Client: The target is an exosome protein from Candidatus Marsarchaeota group 2: MLRVLYSVVRVKSVNLSVMCYATEDLTKVAKGLGIFLDISHHSTKLTTLKAEGHYGDEISILSINLKNQEAEACAKRIFSHLDQEAIRTILNSAELRFDGSKLFLRFSKFDAYFGRIVLASGGDAIKVVVGFNGYLKGKTYDDILKEAGLIGEKYA

The starting minibinder is: NKAELRKKLRLHIKFLFYHAREIAKLRAKIARKGGASGEDQMDLDGLIENYNMVARKIAELREAIRQ

Backbone model:
């Protein structure tokens, strides 16, 4: 068997979520979450924001679920805003960030409000879960990210 | 204004109980399945970080009320 066709690794889903405490401004938290969306793919028909109250609205969880082309656009947007240091940080800790076919990332809630996509070093963050499909077996984490179009070959 | 500080303190105590309960629920789930997945461990770490952040804010509010 000299040639086997395998499904190319692609982004299939992106879930974004963040907590909003009753002491925080919901509109500002939602604005920060919104910078992660690629507006060119969502401009006419998509604004999806779910909030779930807990303890009589003391904590709300805002989340957005994207699939297929919208998810791919979102993931590519996020990675295009990361500098080389951030990408190296992700790759150097990849075994802690990958679980099966999912990549778990956390971003600064504060910087997001000001329009910046910055990896979080603290607890109160925007959680992003990137789901992949395709043939993942035997691939390194950098191979997965390269094949999905999220990073270039220079990051090795 | 101590009345506003006490209101914030009451809210943060509720936030602390929320995170404590979520931590306990996740630990019980992990025990039932015989171990933590990578996702479980990341979720647990995040909940613990949030719990600690709220605990620090509670301490700050209590100190501010004492002044």

Consultant: Every structure and binding outcome here is computed, not measured.

Client: The first step gives the binder phenylalanine in place of His19 and leucine in place of Glu49. His19 touches target Met19 and hydrogen-bonds to Tyr21; Glu49 grazes target Gly122 and Gly123. Will the target be bound less tightly in the prediction?

Consultant: Yes, far less tightly, and no reliable complex is predicted. Phenylalanine cannot make histidine's hydrogen bond, which may matter, though either substitution could be responsible.

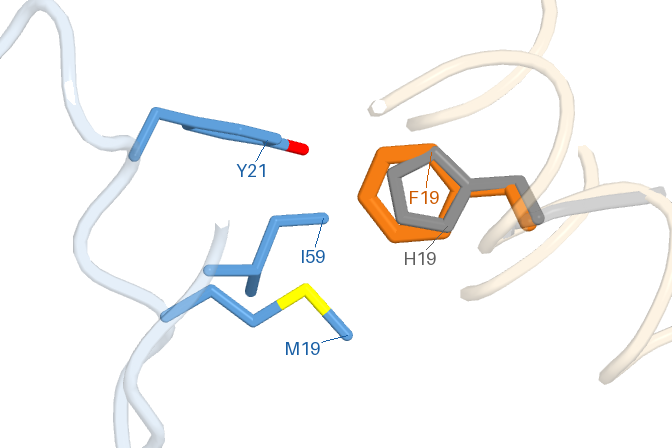
Phenylalanine (orange) in place of His19 (gray), overlaid on the earlier pose, with target Met19, Tyr21 and Ile59 (blue). Only one of the repeated predictions is pictured each time, with dashes for its possible hydrogen bonds; the text goes by what most predictions agree on, which may be fewer bonds.

Client: Binder Tyr18 rests on target Ile59, and Gly38 skims target Asp99. How would you describe the impact of lysine in place of Tyr18 and histidine in place of Gly38?

Consultant: Strongly negative, most likely: the modelled binder finds no settled position. Lysine's charge may suit the greasy Ile59 poorly.

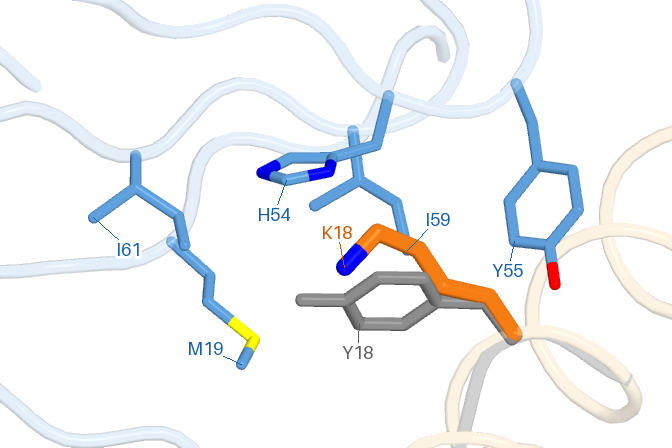
Lysine in place of Tyr18, overlaid near target Met19, Tyr55 and Ile59.

Client: Take phenylalanine in place of His19 again, beside target Tyr21, with aspartate in place of Glu49, near the target's glycines. Does that give better predicted affinity than the running best?

Consultant: No, much poorer predicted affinity, with uncertain placement. Two setbacks sharing Phe19 suggest the histidine matters.

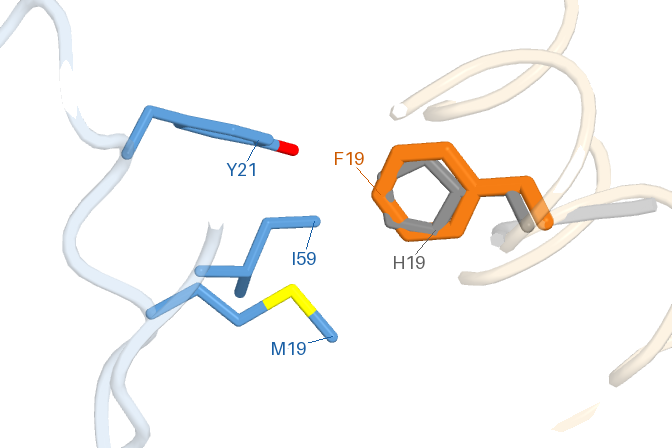
Phenylalanine in place of His19, overlaid near target Met19 and Tyr21.

Client: Binder Gly38 and Val54 brush target Asp99 and Tyr21 respectively. True or false: with tyrosine in place of Gly38 and glutamate in place of Val54, predicted binding falls below the running best.

Consultant: True, it is predicted to bind far less well. Without a trustworthy structure, ring bulk or a poorly accommodated charge are only guesses.

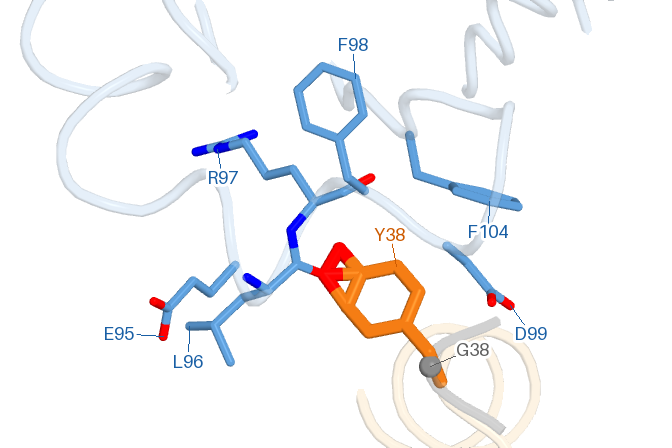
Tyrosine in place of Gly38, near target Arg97, Phe98 and Asp99.

Client: Binder Phe17 lightly meets target Tyr55, and Glu49 the glycine loop. Can you tell me whether alanine in place of Phe17, with aspartate in place of Glu49, improves or worsens modelled binding?

Consultant: It worsens modelled binding sharply, leaving no dependable arrangement. Phe17 may contribute more than its light contact suggests.

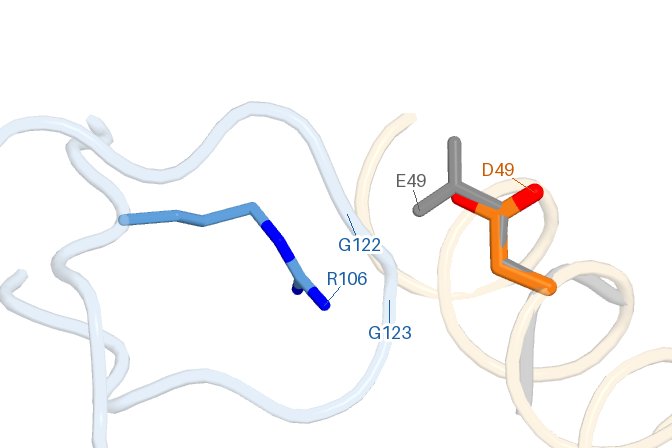
Aspartate in place of Glu49, overlaid near target Arg106, Gly122 and Gly123.

Client: Binder Arg21 grazes target Tyr55, while Met42 lies against target Arg97 and Phe104. Is predicted binding worse or better with valine in place of Arg21 and aspartate in place of Met42?

Consultant: Much worse, with no convincing fit predicted. A short, charged aspartate probably cannot replace methionine's nonpolar contact with Phe104.

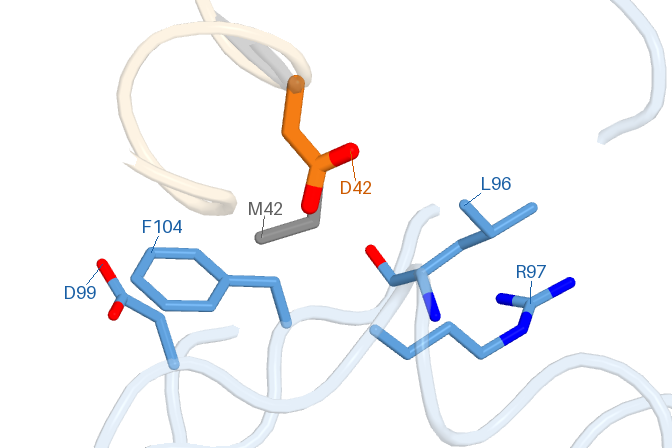
Aspartate in place of Met42, overlaid near target Arg97 and Phe104.

Client: Binder Phe15 nestles among target Tyr21, Ala22, Thr23, Glu58 and Ile59. Will the modelled grip be looser with serine in place of Phe15 and tryptophan in place of Met42, beside target Phe104?

Consultant: Yes, much looser, and the modelled placement is unreliable. Serine probably leaves Phe15's niche empty, and tryptophan may be oversized.

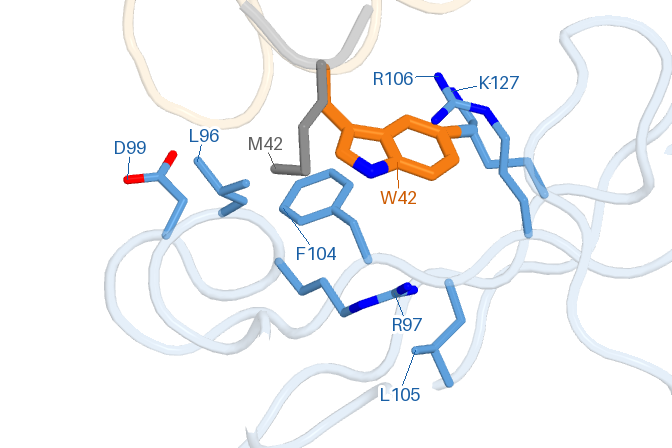
Tryptophan in place of Met42, near target Arg97, Phe104 and Arg106.

Client: What impact has valine in place of Gly38, with aspartate in place of Glu49? The old residues only skim target Asp99 and the glycine loop.

Consultant: Strongly positive, the prediction says, so both carry forward in the running best. Val38 fits against target Leu96, Arg97, Phe98 and Asp99, and Asp49 against Gly122 and Gly123. Binder Glu39 trades a backbone hydrogen bond with target Asp99 for a salt bridge to Lys127. Valine plausibly fills space that glycine leaves empty, but the credit cannot be divided.

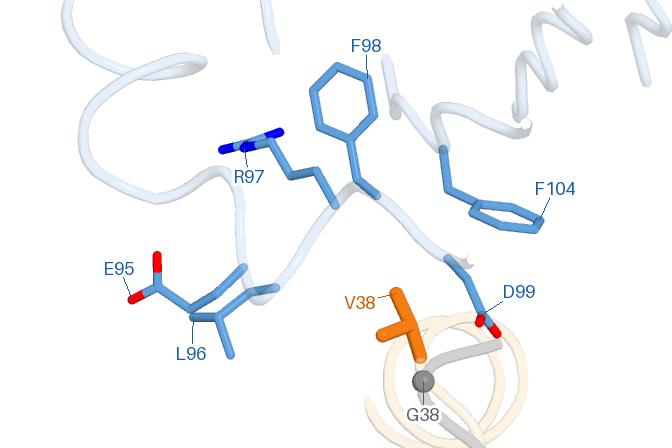
Valine in place of Gly38, near target Leu96, Arg97, Phe98 and Asp99.

Client: Binder Glu39 now touches target Phe104 and Lys127; Gly46 brushes target Arg106. Does tyrosine in place of Glu39, with glutamine in place of Gly46, give better expected affinity?

Consultant: No, far poorer expected affinity, without a credible complex. Losing the salt bridge could explain it, as could crowding by glutamine.

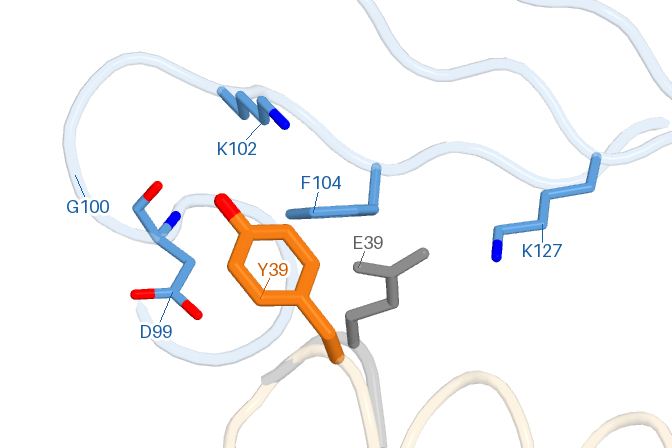
Tyrosine in place of Glu39, overlaid near target Phe104 and Lys127.

Client: Binder Tyr18 covers target Met19 and Ile59, and Met53 meets target Tyr21 and Asp124. True or false: leucine in place of Tyr18 and valine in place of Met53 weaken predicted binding.

Consultant: True, predicted binding drops steeply, and the binder's position becomes doubtful. Both smaller side chains may fall short of their partners.

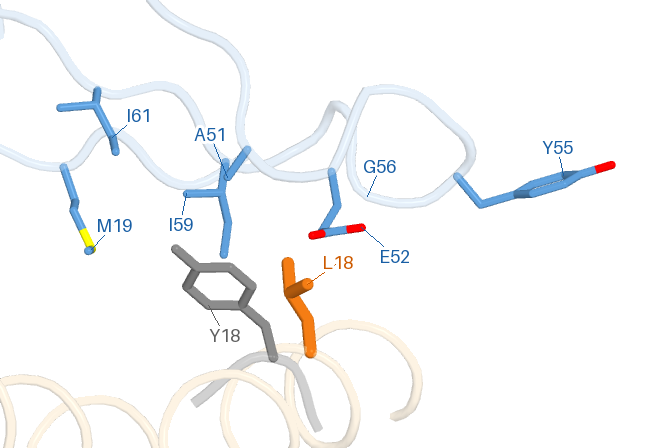
Leucine in place of Tyr18, near target Met19, Tyr55 and Ile59.

Client: Does phenylalanine in place of Glu39, with isoleucine in place of Met53, improve or worsen computed binding? Glu39 pairs with target Lys127; Met53 leans on target Tyr21.

Consultant: It greatly worsens computed binding, and no clear arrangement emerges. The salt bridge is again impossible, and branched isoleucine may lack methionine's reach.

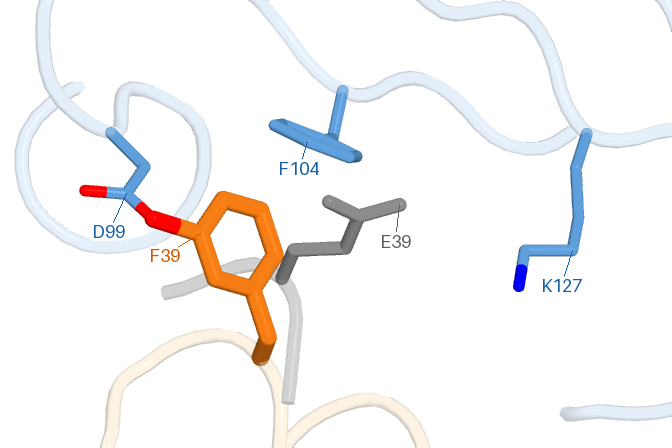
Phenylalanine in place of Glu39, near target Asp99, Phe104 and Lys127.

Client: Binder Lys14 skims target Tyr55, Asp57 and Glu58; Ser37, in a loop, skims target Asp99. Is predicted binding worse or better with histidine in place of Lys14 and asparagine in place of Ser37?

Consultant: Neither; it is predicted to be about unchanged, so the running best stays. His14 meets target Glu52 and hydrogen-bonds to Asp57's backbone, while Asn37 stays peripheral. Binder Arg21 gains a salt bridge to target Glu52, but Phe15 loses target Glu58. Gains and losses may cancel.

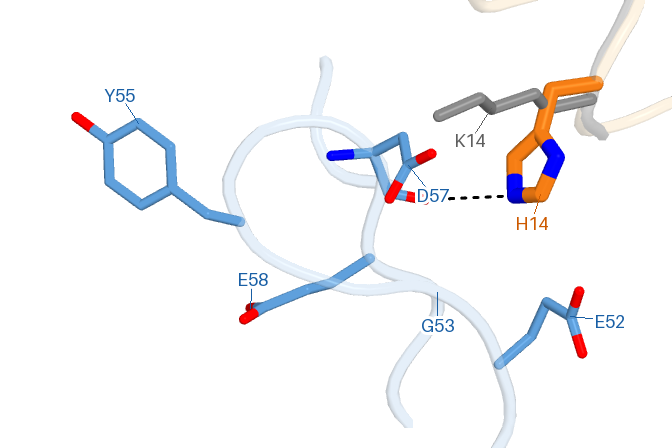
Histidine in place of Lys14, near target Glu52, Asp57 and Glu58.

Client: Binder Arg21 grazes target Tyr55, and Asn50 lightly meets target Met19, Tyr21, Gly123 and Asp124. Will the modelled target be held less tightly after tryptophan in place of Arg21 and isoleucine in place of Asn50?

Consultant: Yes, far less tightly, with no secure placement predicted. These positions may prefer polar residues, but such faint contacts explain little.

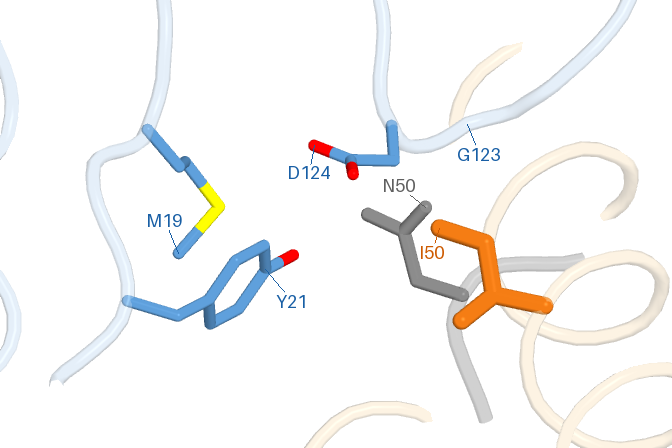
Isoleucine in place of Asn50, near target Tyr21, Gly123 and Asp124.

Client: How would you describe the impact of methionine in place of Phe17, which brushes target Tyr55, and aspartate in place of Glu39, the partner of target Lys127?

Consultant: Very negative, by the prediction. Met17 makes no lasting target contact, while Asp39 keeps the salt bridge and touches target Phe104. Binder Leu11 loses target Thr23, and Asp49 loses target Gly122. The missing ring or shorter acid may shift the binder.

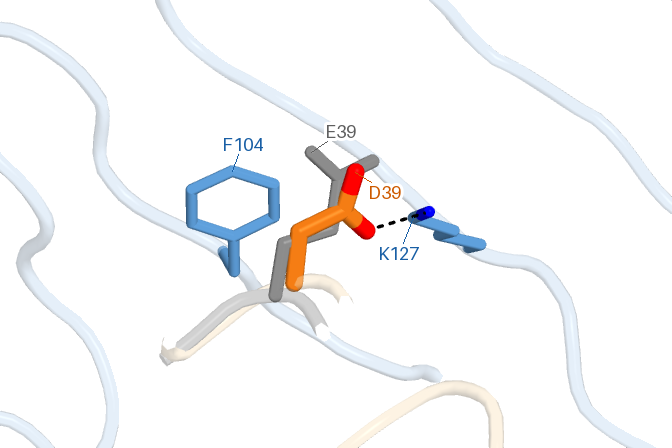
Aspartate in place of Glu39, near target Phe104 and Lys127.

Client: At those same sites, facing target Tyr55 and Lys127, do histidine in place of Phe17 and methionine in place of Glu39 give better predicted affinity?

Consultant: No, much poorer predicted affinity, and no structure worth trusting. Methionine cannot form the salt bridge, though losing Phe17 may also count.

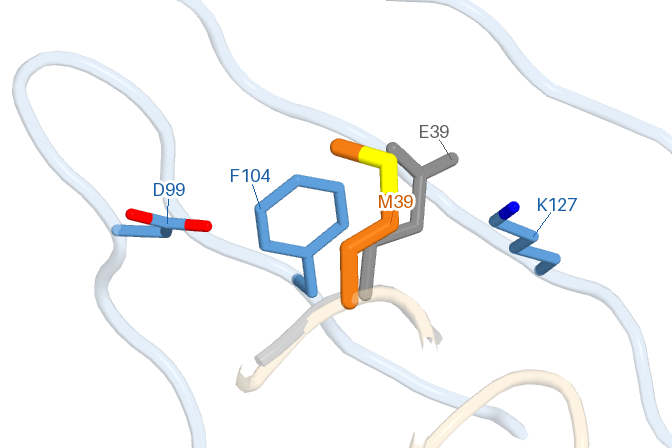
Methionine in place of Glu39, overlaid near target Asp99, Phe104 and Lys127.

Client: Binder Phe15 sits between target Tyr21 and Ile59, and Asn50 skims target Asp124. True or false: with tyrosine in place of Phe15 and methionine in place of Asn50, modelled binding trails the running best.

Consultant: True, it is modelled to bind less well. Tyr15 hydrogen-bonds to the backbone of target Ala22 and Thr23. Met50 meets target Tyr21 and Asp124, but binder Met53 loses Tyr21. Burying the hydroxyl may cost more than its bonds repay, or the methionines may compete.

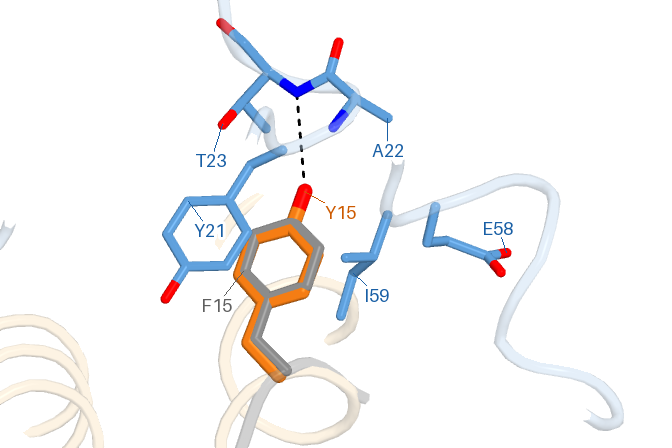
Tyrosine in place of Phe15, near target Tyr21, Ala22 and Thr23.

Client: Binder Leu11 rests on target Thr23 and Glu58; Leu47 grazes target Met19. Do tyrosine in place of Leu11 and lysine in place of Leu47 improve or worsen expected binding?

Consultant: They worsen expected binding severely, leaving the complex unresolved. Tyrosine may be too large, or lysine unwelcome beside nonpolar Met19.

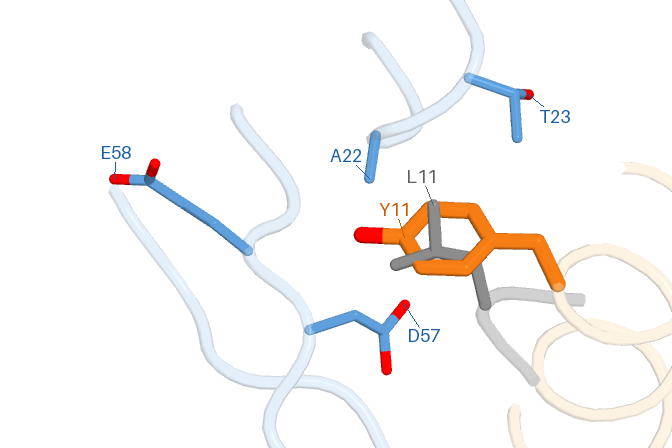
Tyrosine in place of Leu11, near target Thr23 and Glu58.

Client: Binder Tyr18 lies on target Met19 and Ile59, and Met42 on target Phe104 and Arg106. Is predicted binding worse or better with phenylalanine in place of both Tyr18 and Met42?

Consultant: Better, as predicted for the pair, so both are kept. Phe18 retains the same partners. Phe42 spans target Phe104, Leu105, Arg106 and Lys127, with a backbone hydrogen bond to Arg106, and binder Val38 gains target Phe104. The ring may cover that strand more fully, and Phe18 may better suit its nonpolar neighbours; neither effect is isolated.

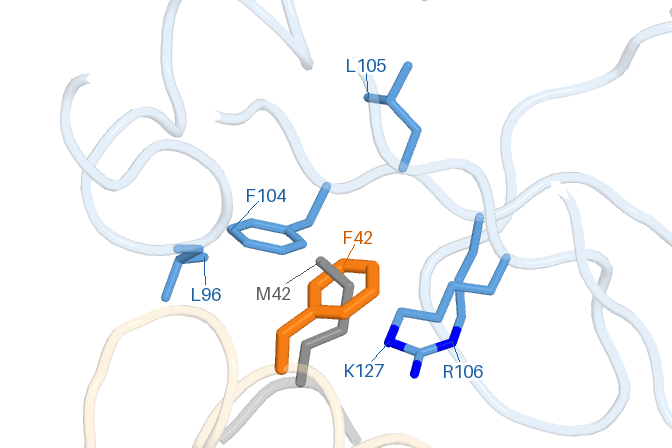
Phenylalanine in place of Met42, near target Phe104, Leu105, Arg106 and Lys127.

Client: Which design ranks highest overall?

Consultant: The one with Phe18, Val38, Phe42 and Asp49, confidently modelled and predicted to bind far better than the start: NKAELRKKLRLHIKFLFFHAREIAKLRAKIARKGGASVEDQFDLDGLIDNYNMVARKIAELREAIRQ

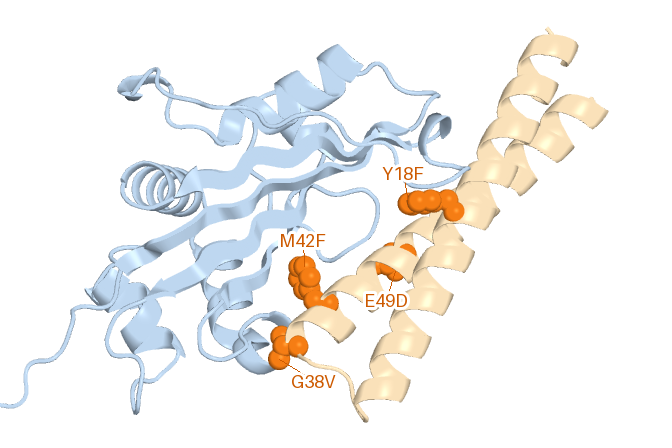
The whole complex, with the target pale blue, the binder pale orange and side chains differing from the start as orange spheres.

Client: What does this target want from a binder?

Consultant: On the first helix, the predictions favor phenylalanines at 15 and 18 around target Ile59, Phe17 against target Tyr55, Leu11 on target Thr23, and His19 hydrogen-bonding to target Tyr21. On the second, they favor compact Val38 and aromatic Phe42 around target Phe104, and acidic Glu39 and Asp43 paired with target Lys127. Short, polar Asp49 and Asn50 bond to the backbone of target Gly123 and Asp124, while flexible Met53 reaches target Tyr21.

They disfavor designs that lose the rings at 15, 17 or 18, replace His19 or Glu39, or put a ring at 38, an acid at 42 or a branched residue at 53. Because the substitutions come in pairs, each single-position preference remains an inference.